# Nanobody replacements against the flavin reductase RutF

The starting design was a 126-residue nanobody (VHH) with no reliably predicted position on its target, the NADH-FMN oxidoreductase RutF from Balneolaceae, of the flavin reductase (DIM6/NTAB) family. All structures and effects described here are model predictions, untested by experiment.

Target sequence: MEHSVCISRADIDDMDRVHRLKLINGLSGFKSANLIGTGSKEDGENLAVFSSFIHLGSDPPLLGCILRPNTVPRHTWNNIKSEGWYTVNHINEDIYEQAHQTSGKYHKEISEFDVSDLTPWYSKKCTAPYVNESRINIGLKPIEKHMIEANQTMLLVGSIQEVWLNRSFIDTDGFLDIEKAGTVAVSGLDGYHSTSLLDKLDYVRVENEKSREEKE

Starting nanobody: EVQLLESGGGLVQAGDSLRLSCAASGRTDSIILMGWFRQAPGKEREFVAAISRSRDSTYYADSVKGRFTISRDNAKNTVYLQMNSLKPEDTAIYYCAALAFKYDPSGRLEGPLLYWGQGTQVTVSS

Backbone model:
Amino acid sequence: MEHSVCISRADIDDMDRVHRLKLINGLSGFKSANLIGTGSKEDGENLAVFSSFIHLGSDPPLLGCILRPNTVPRHTWNNIKSEGWYTVNHINEDIYEQAHQTSGKYHKEISEFDVSDLTPWYSKKCTAPYVNESRINIGLKPIEKHMIEANQTMLLVGSIQEVWLNRSFIDTDGFLDIEKAGTVAVSGLDGYHSTSLLDKLDYVRVENEKSREEKE
Amino acid sequence: EVQLLESGGGLVQAGDSLRLSCAASGRTDSIILMGWFRQAPGKEREFVAAISRSRDSTYYADSVKGRFTISRDNAKNTVYLQMNSLKPEDTAIYYCAALAFKYDPSGRLEGPLLYWGQGTQVTVSS
């Protein structure tokens, strides 16, 4: 049955911790689902699930993400800083259960690649591990970091250096069909979703039949 | 499930060597990692060493690097901890541990579970 409620800030503050967590993490909608590869072959390989990646621009090609001190393995930022590289690997419908295991609390010396039984690989340029079972892999260099004072989180800006994918995922018009790659989405902290494309819509143009300045 | 049986503990003098064994039985195909923790009197249980099932990855606590070596025999589902140059501070109960995936009756992955052996005493006299 349909009914409307208002959940005020005061109501949120009074919520049970688990209920508040689930509600608030669900409000941002469907989120990207990625594995971040950090470290190196020589210094230890780390892997963590991230759902905070955002598009920051195509020229220059930038991705952002939020690093939280209590939910990101503390080695992630140190490895990114020391190596100067990290990878972003799409989680797909075949590996999301294995990827989810990287969020467990394991001893700091143990690589999440072993815990998840996922396979690292390296390109010629990138010193950080890619995930072999992922079908779209992105190599990044960190270029900016911004502290968010409200909750002491960090926005990391990454410059895209290389992308590895099967060419068949790119349509003839340049559209990247991540659904063909089996890329999944996350809602909340633990809801994994396949997707179904509704439509690809034309660029919206506003025409003015009376404008003299817009004449051919 | 997974059961773990340790052996090889005992009393030795400082500088001696000792080899611990841990045999796994039950659902051993679900094991991701096997290894050792130790607990000295009045202290928290601490990580010692681990070895992965699918990779030749070995992991060591800083306090034992260079002195302890973990290895495995896949045919026997057994891991070994070779402990060299033992010190009095290595005195502890040593627990075998296995991290294994657990699956429900329908075959769905429920996540990893940490299984423990009963422990074996290692005492290093000065």

Residues are numbered sequentially along each chain, not by an antibody scheme. Every replacement was made in the binder, and each round began from the best design so far and was compared with it.

## The binder's CDR loops

Round 1 combined Ile32Met in CDR1 with Ser52Lys in CDR2, and predicted affinity decreased. Both side chains became longer and more flexible, and one gained a positive charge. Neither design had a dependable pose, so no contact could explain the loss.

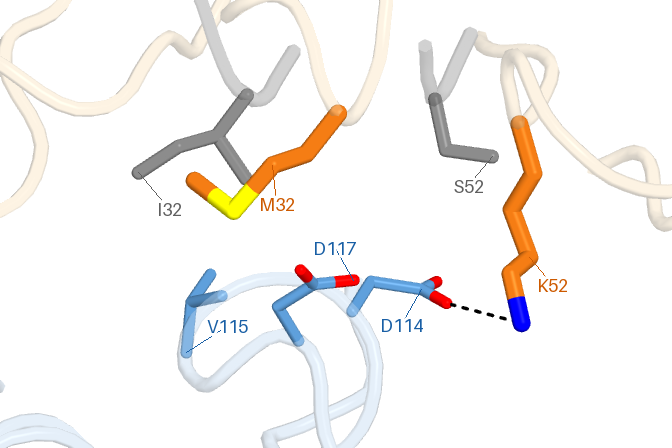
Ile32Met and Ser52Lys with target Asp114, Val115 and Asp117, showing old side chains in gray, new ones in orange and target residues in blue. Each close-up shows one of several predicted models, with close polar atoms joined by dashes; only those that persist from model to model count as bonds in the text.

Round 2 made Ser54Tyr, Arg55Asn and Tyr59Lys, all in CDR2, giving a poorer predicted binder. Together they relocated an aromatic ring and a positive charge within the loop. Placement remained uncertain, and their effects could not be separated.

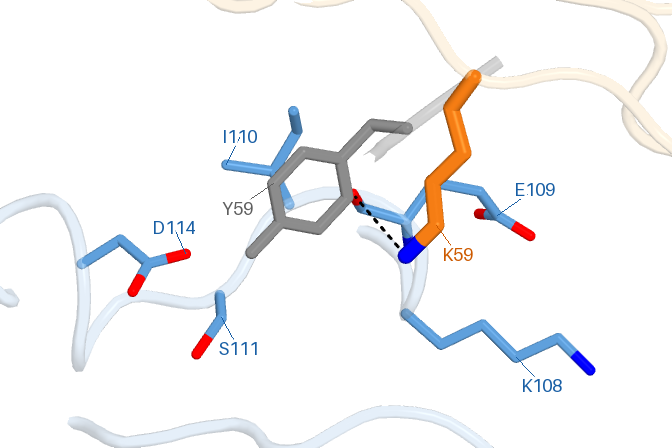
Tyr59Lys with target Glu109, Ile110, Ser111 and Asp114.

In round 3, Ser57Leu in CDR2 and Gly111Ala in CDR3 weakened the modelled interaction. One exchanged a hydroxyl for hydrophobic bulk and the other restricted backbone freedom, but there was no settled interface in which to judge either.

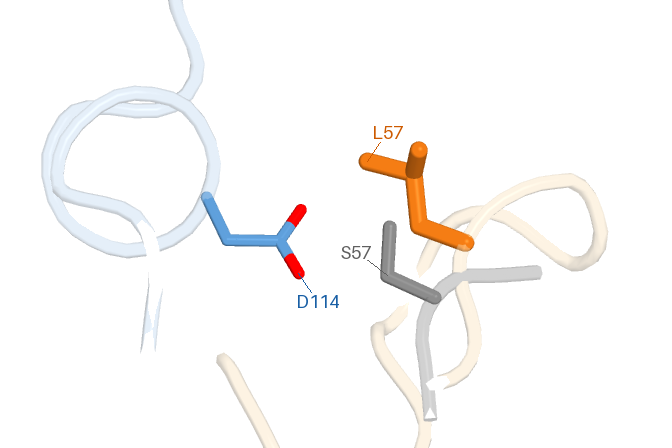
Ser57Leu with target Asp114.

Round 4 tried Arg55Leu alone in CDR2, for a predicted loss. The pose stayed unresolved, although the result suggested that arginine's charge or reach offered something leucine lacked.

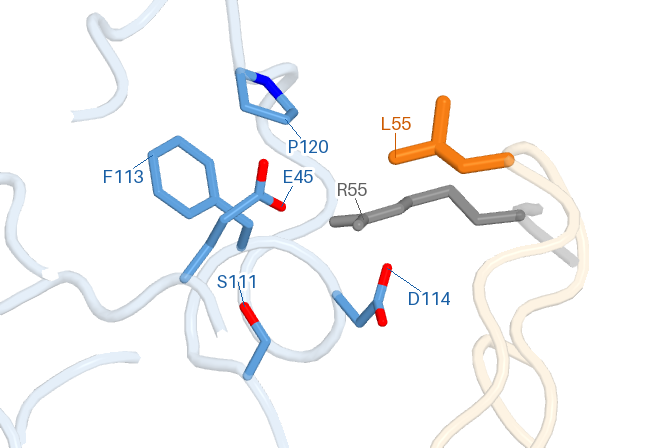
Arg55Leu with target Glu45, Asp114 and Pro120.

With Leu33Phe in CDR1, round 5 lowered predicted affinity. A rigid aromatic ring may have suited this position less than an aliphatic side chain, though no reliable contacts were available to confirm that.

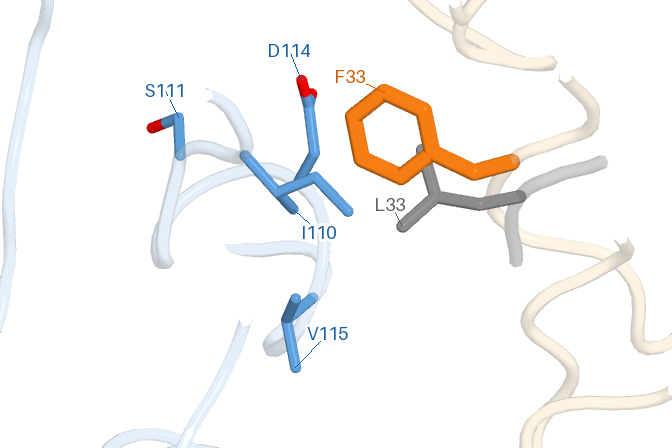
Leu33Phe with target Ile110, Asp114 and Val115.

Round 6 paired Leu33His in CDR1 with Tyr59Arg in CDR2, and the modelled interaction got weaker. A polar ring replaced leucine and a flexible cation replaced tyrosine. The nanobody still had no defined site, leaving the cause open.

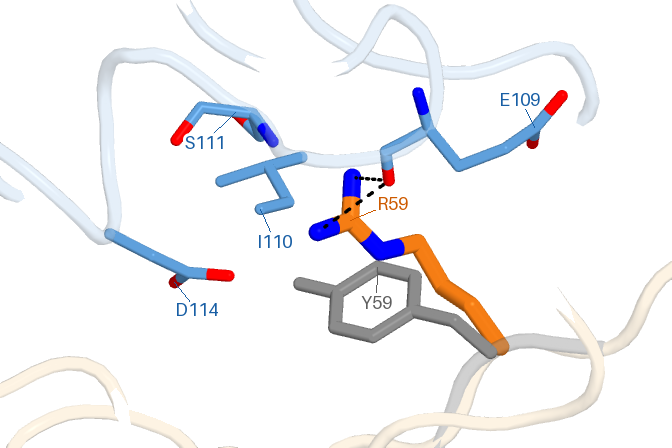
Tyr59Arg with target Glu109, Ile110, Ser111 and Asp114, the old binder laid onto the new pose.

Round 7 introduced Tyr59Trp in CDR2 and Leu99Phe in CDR3, producing a poorer predicted binder. Enlarging both side chains brought no trustworthy pose, and the starting nanobody remained the best design so far.

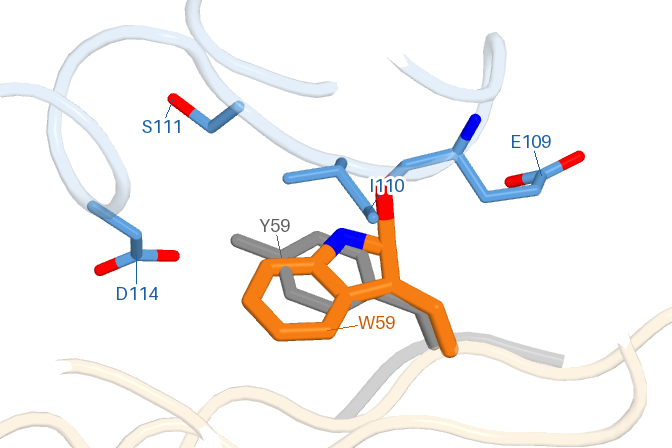
Tyr59Trp with target Glu109, Ile110, Ser111 and Asp114.

Round 8 made Leu33Ile in CDR1, Ser57Thr in CDR2 and Leu109Ile in CDR3, and predicted affinity increased. The nanobody now adopted a well-defined pose. Its Ile33 packed against target Ile110 and Asp114, while its Thr57 just grazed that aspartate. Binder Ile109 rested against target Glu97 and hydrogen-bonded to it through the binder backbone.

All three new side chains branch at the beta carbon, which limits backbone conformations and may have steadied the loops. None was tested alone, and all three were carried forward.

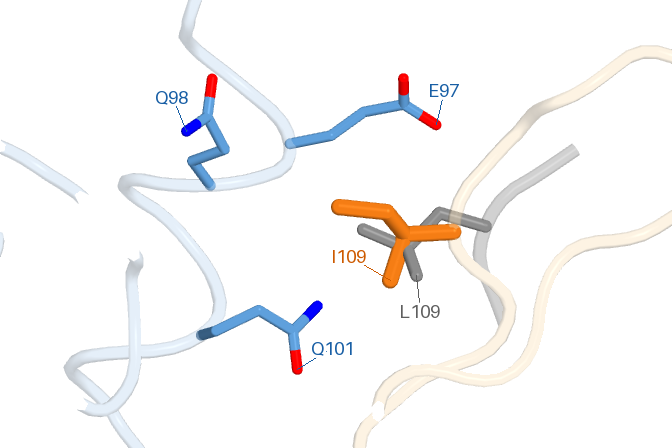
Leu109Ile with target Glu97, Gln98 and Gln101.

## CDR3 beside target Gln101 and Tyr106

Round 9 tried Pro112Met in CDR3 and yielded a predicted gain. Proline had only brushed target Gln101 and Tyr106, whereas methionine packed against both. Its longer, flexible side chain probably fitted the amide and aromatic surfaces better, though freeing the backbone from proline's ring could also have helped.

Elsewhere, binder Ile33 gained packing with target Val115, binder Ser54 a hydrogen bond to target Asp117, and binder Tyr59 packing with target Ser111. Met112 was kept.

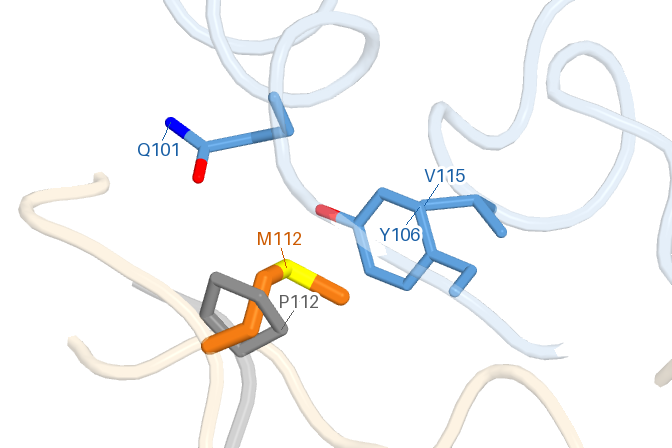
Pro112Met with target Gln101, Tyr106 and Val115.

## CDR1 and CDR2 around target Asp114 and Asp117

Round 10 combined Ile33Tyr in CDR1 with Arg55Thr in CDR2, and predicted affinity decreased sharply. Binder Ile33 had lain against target Asp114 and Val115. Binder Arg55 had formed salt bridges with target Glu45 and Asp114 and leaned on target Pro120. The variant could no longer be placed reliably. Short, neutral threonine could not reproduce those bridges, and tyrosine may have crowded position 33, so either replacement could have been responsible.

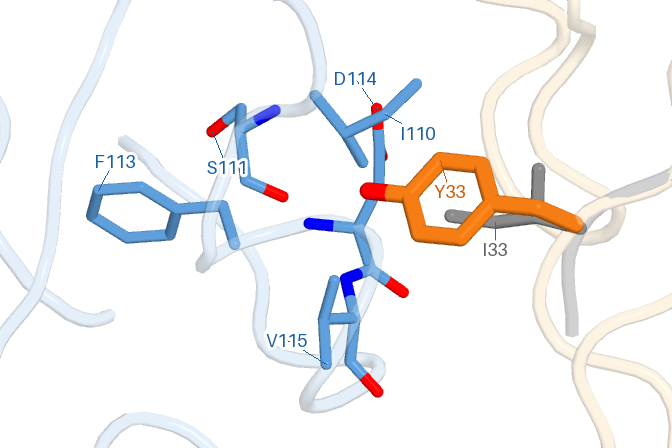
Ile33Tyr with target Ile110, Asp114 and Val115, the variant laid onto the earlier design's pose.

In round 11, Tyr59Leu alone in CDR2 caused a large predicted loss. The tyrosine had packed along target Glu109, Ile110, Ser111 and Asp114, hydrogen-bonding to that serine's backbone and to the aspartate. With leucine, the defined pose disappeared. Hydrophobicity alone was apparently insufficient: this surface seemed to favor a flat ring bearing a hydroxyl, a combination also missing from the lysine, arginine and tryptophan tried earlier.

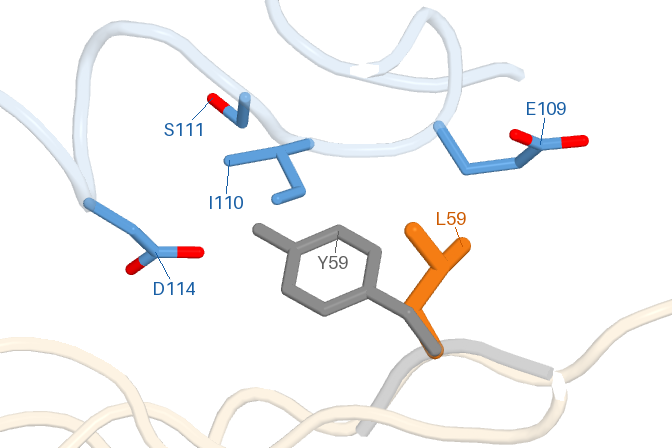
Tyr59Leu with target Glu109, Ile110, Ser111 and Asp114.

Round 12 brought Ile32Thr in CDR1 and Ser54Arg in CDR2, and the modelled interaction got stronger. At binder position 32, packing against target Val115 gave way to a hydrogen bond with its backbone. Binder Ser54 had simply hydrogen-bonded to target Asp117. Arginine packed against that residue, hydrogen-bonded to its backbone and to target Thr119, and formed salt bridges with target Asp117 and Glu133.

A long cation plausibly suited this acidic patch, though the threonine may have shared the credit. The gain came despite binder Ser52 losing its hydrogen bond to target Asp114, binder Arg53 losing its salt bridge to target Asp117, and binder Asp62 approaching the like-charged target Glu109. Both replacements were retained.

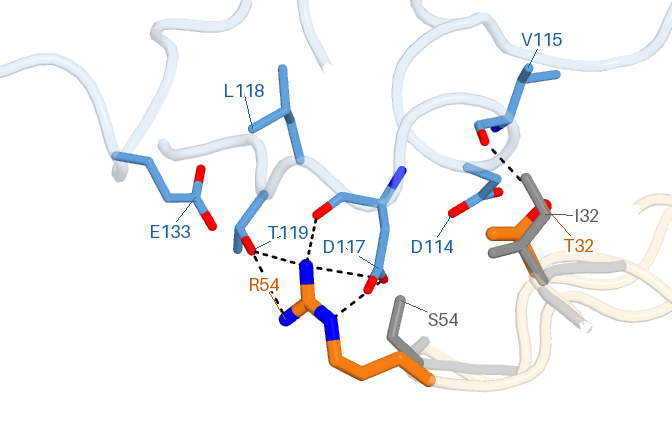
Ser54Arg and Ile32Thr with target Val115, Asp117, Thr119 and Glu133.

## The packing surface and its surroundings

Round 13 tried Ile33Phe in CDR1 with Leu99Tyr in CDR3, and the result was a poorer predicted binder. Both old side chains had touched target Val115, and both rings lay against target Ile110 instead. Binder position 33 kept its contact with target Asp114, as did position 99 with target Tyr106.

Binder Phe37 gained packing with target His107, but binder Thr57 lost a hydrogen bond to target Asp114, and binder Tyr59 lost packing with target Glu109 and Ile110. The added bulk may have disturbed the neighboring CDR2 contacts.

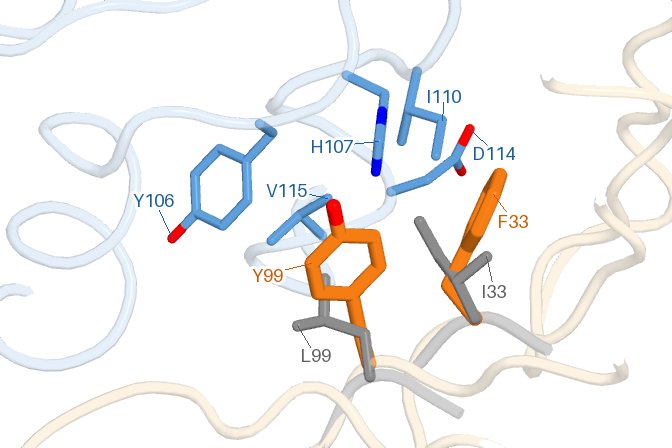
Leu99Tyr and Ile33Phe with target Tyr106, Ile110, Asp114 and Val115.

Round 14 paired Asp56Gly in CDR2 with Tyr103Arg in CDR3, and predicted affinity increased. Neither position touched the target consistently before or after, so direct contacts did not explain the gain. Binder Ser52 recovered its hydrogen bond to target Asp114, while binder Arg108 lost one to target Tyr96. A more positive binder may have complemented the acidic site, or glycine may have relaxed CDR2. Both replacements were carried forward.

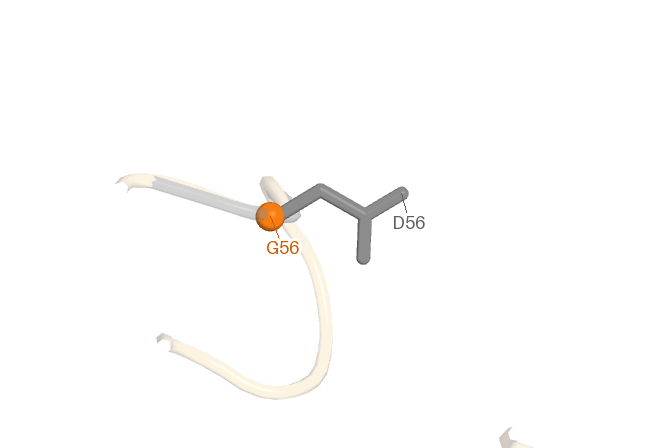
Asp56Gly, with no target residue near enough to be drawn.

In round 15, Thr32Ile in CDR1, Arg55Asp in CDR2 and Leu99Thr in CDR3 made the modelled interaction far weaker. Previously, binder Thr32 had hydrogen-bonded to the backbone of target Val115, binder Arg55 had bridged target Glu45 and Asp114, and binder Leu99 had packed against target Tyr106 and Val115. No dependable pose remained. Repulsion between the new aspartate and the target's acids was a likely contributor, although the three effects were not separated.

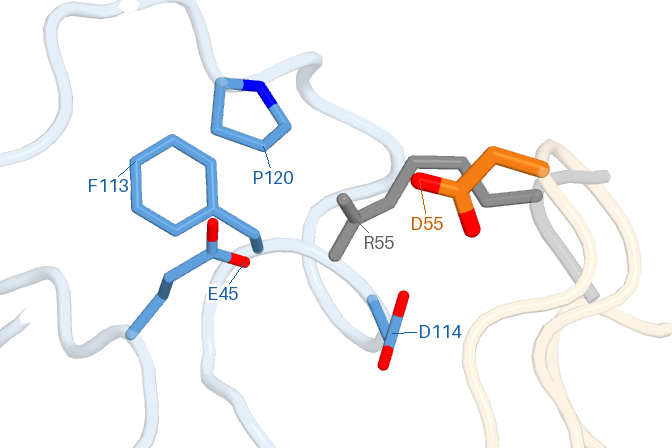
Arg55Asp with target Glu45, Phe113, Asp114 and Pro120.

## The whole interface

The design from round 14 was the best overall, with a confidently modelled interface, and was a far better predicted binder than the start. It carried Ile32Thr, Leu33Ile, Ser54Arg, Asp56Gly, Ser57Thr, Tyr103Arg, Leu109Ile and Pro112Met.

Final nanobody: EVQLLESGGGLVQAGDSLRLSCAASGRTDSITIMGWFRQAPGKEREFVAAISRRRGTTYYADSVKGRFTISRDNAKNTVYLQMNSLKPEDTAIYYCAALAFKRDPSGRIEGMLLYWGQGTQVTVSS

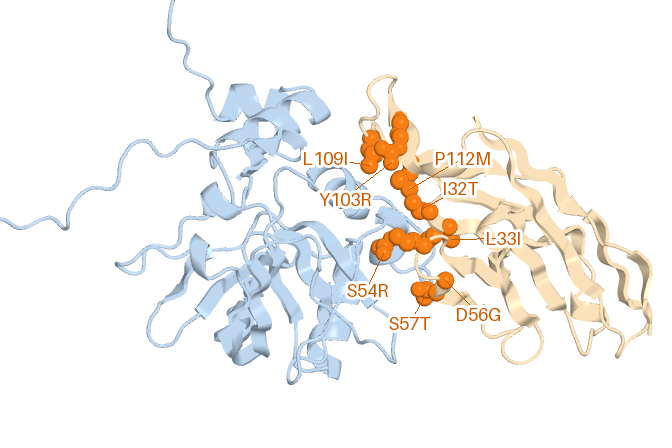
The whole final complex, with the target pale blue, the binder pale orange and side chains that differ from the start as orange spheres.

The predictions favored a CDR2 that met the target's acids with positive charge and hydrogen-bond donors. Binder Arg55 paired with target Glu45 and Asp114, and binder Arg54 with target Asp117. The binder's hydroxyl-bearing Ser52, Thr57 and Tyr59 all hydrogen-bonded to target Asp114, and its Thr32 in CDR1 to the backbone of target Val115.

Alongside these, the predictions favored mostly aliphatic packing: binder Ile33 and Leu99 against target Val115, binder Met112 against target Gln101 and Tyr106, and binder Ile109 along the target helix at Glu97, Gln98 and Gln101. The binder's Phe47 and Phe101 added aromatic packing but were never varied.

Single replacements gave the clearest support for binder Arg55, Tyr59 and Met112, while the other preferences rested largely on combined changes or contacts alone. In the binder, the predictions argued against neutralizing or reversing the charge at 55, replacing the tyrosine at 59, and placing a ring at 33 or, less certainly, at 99.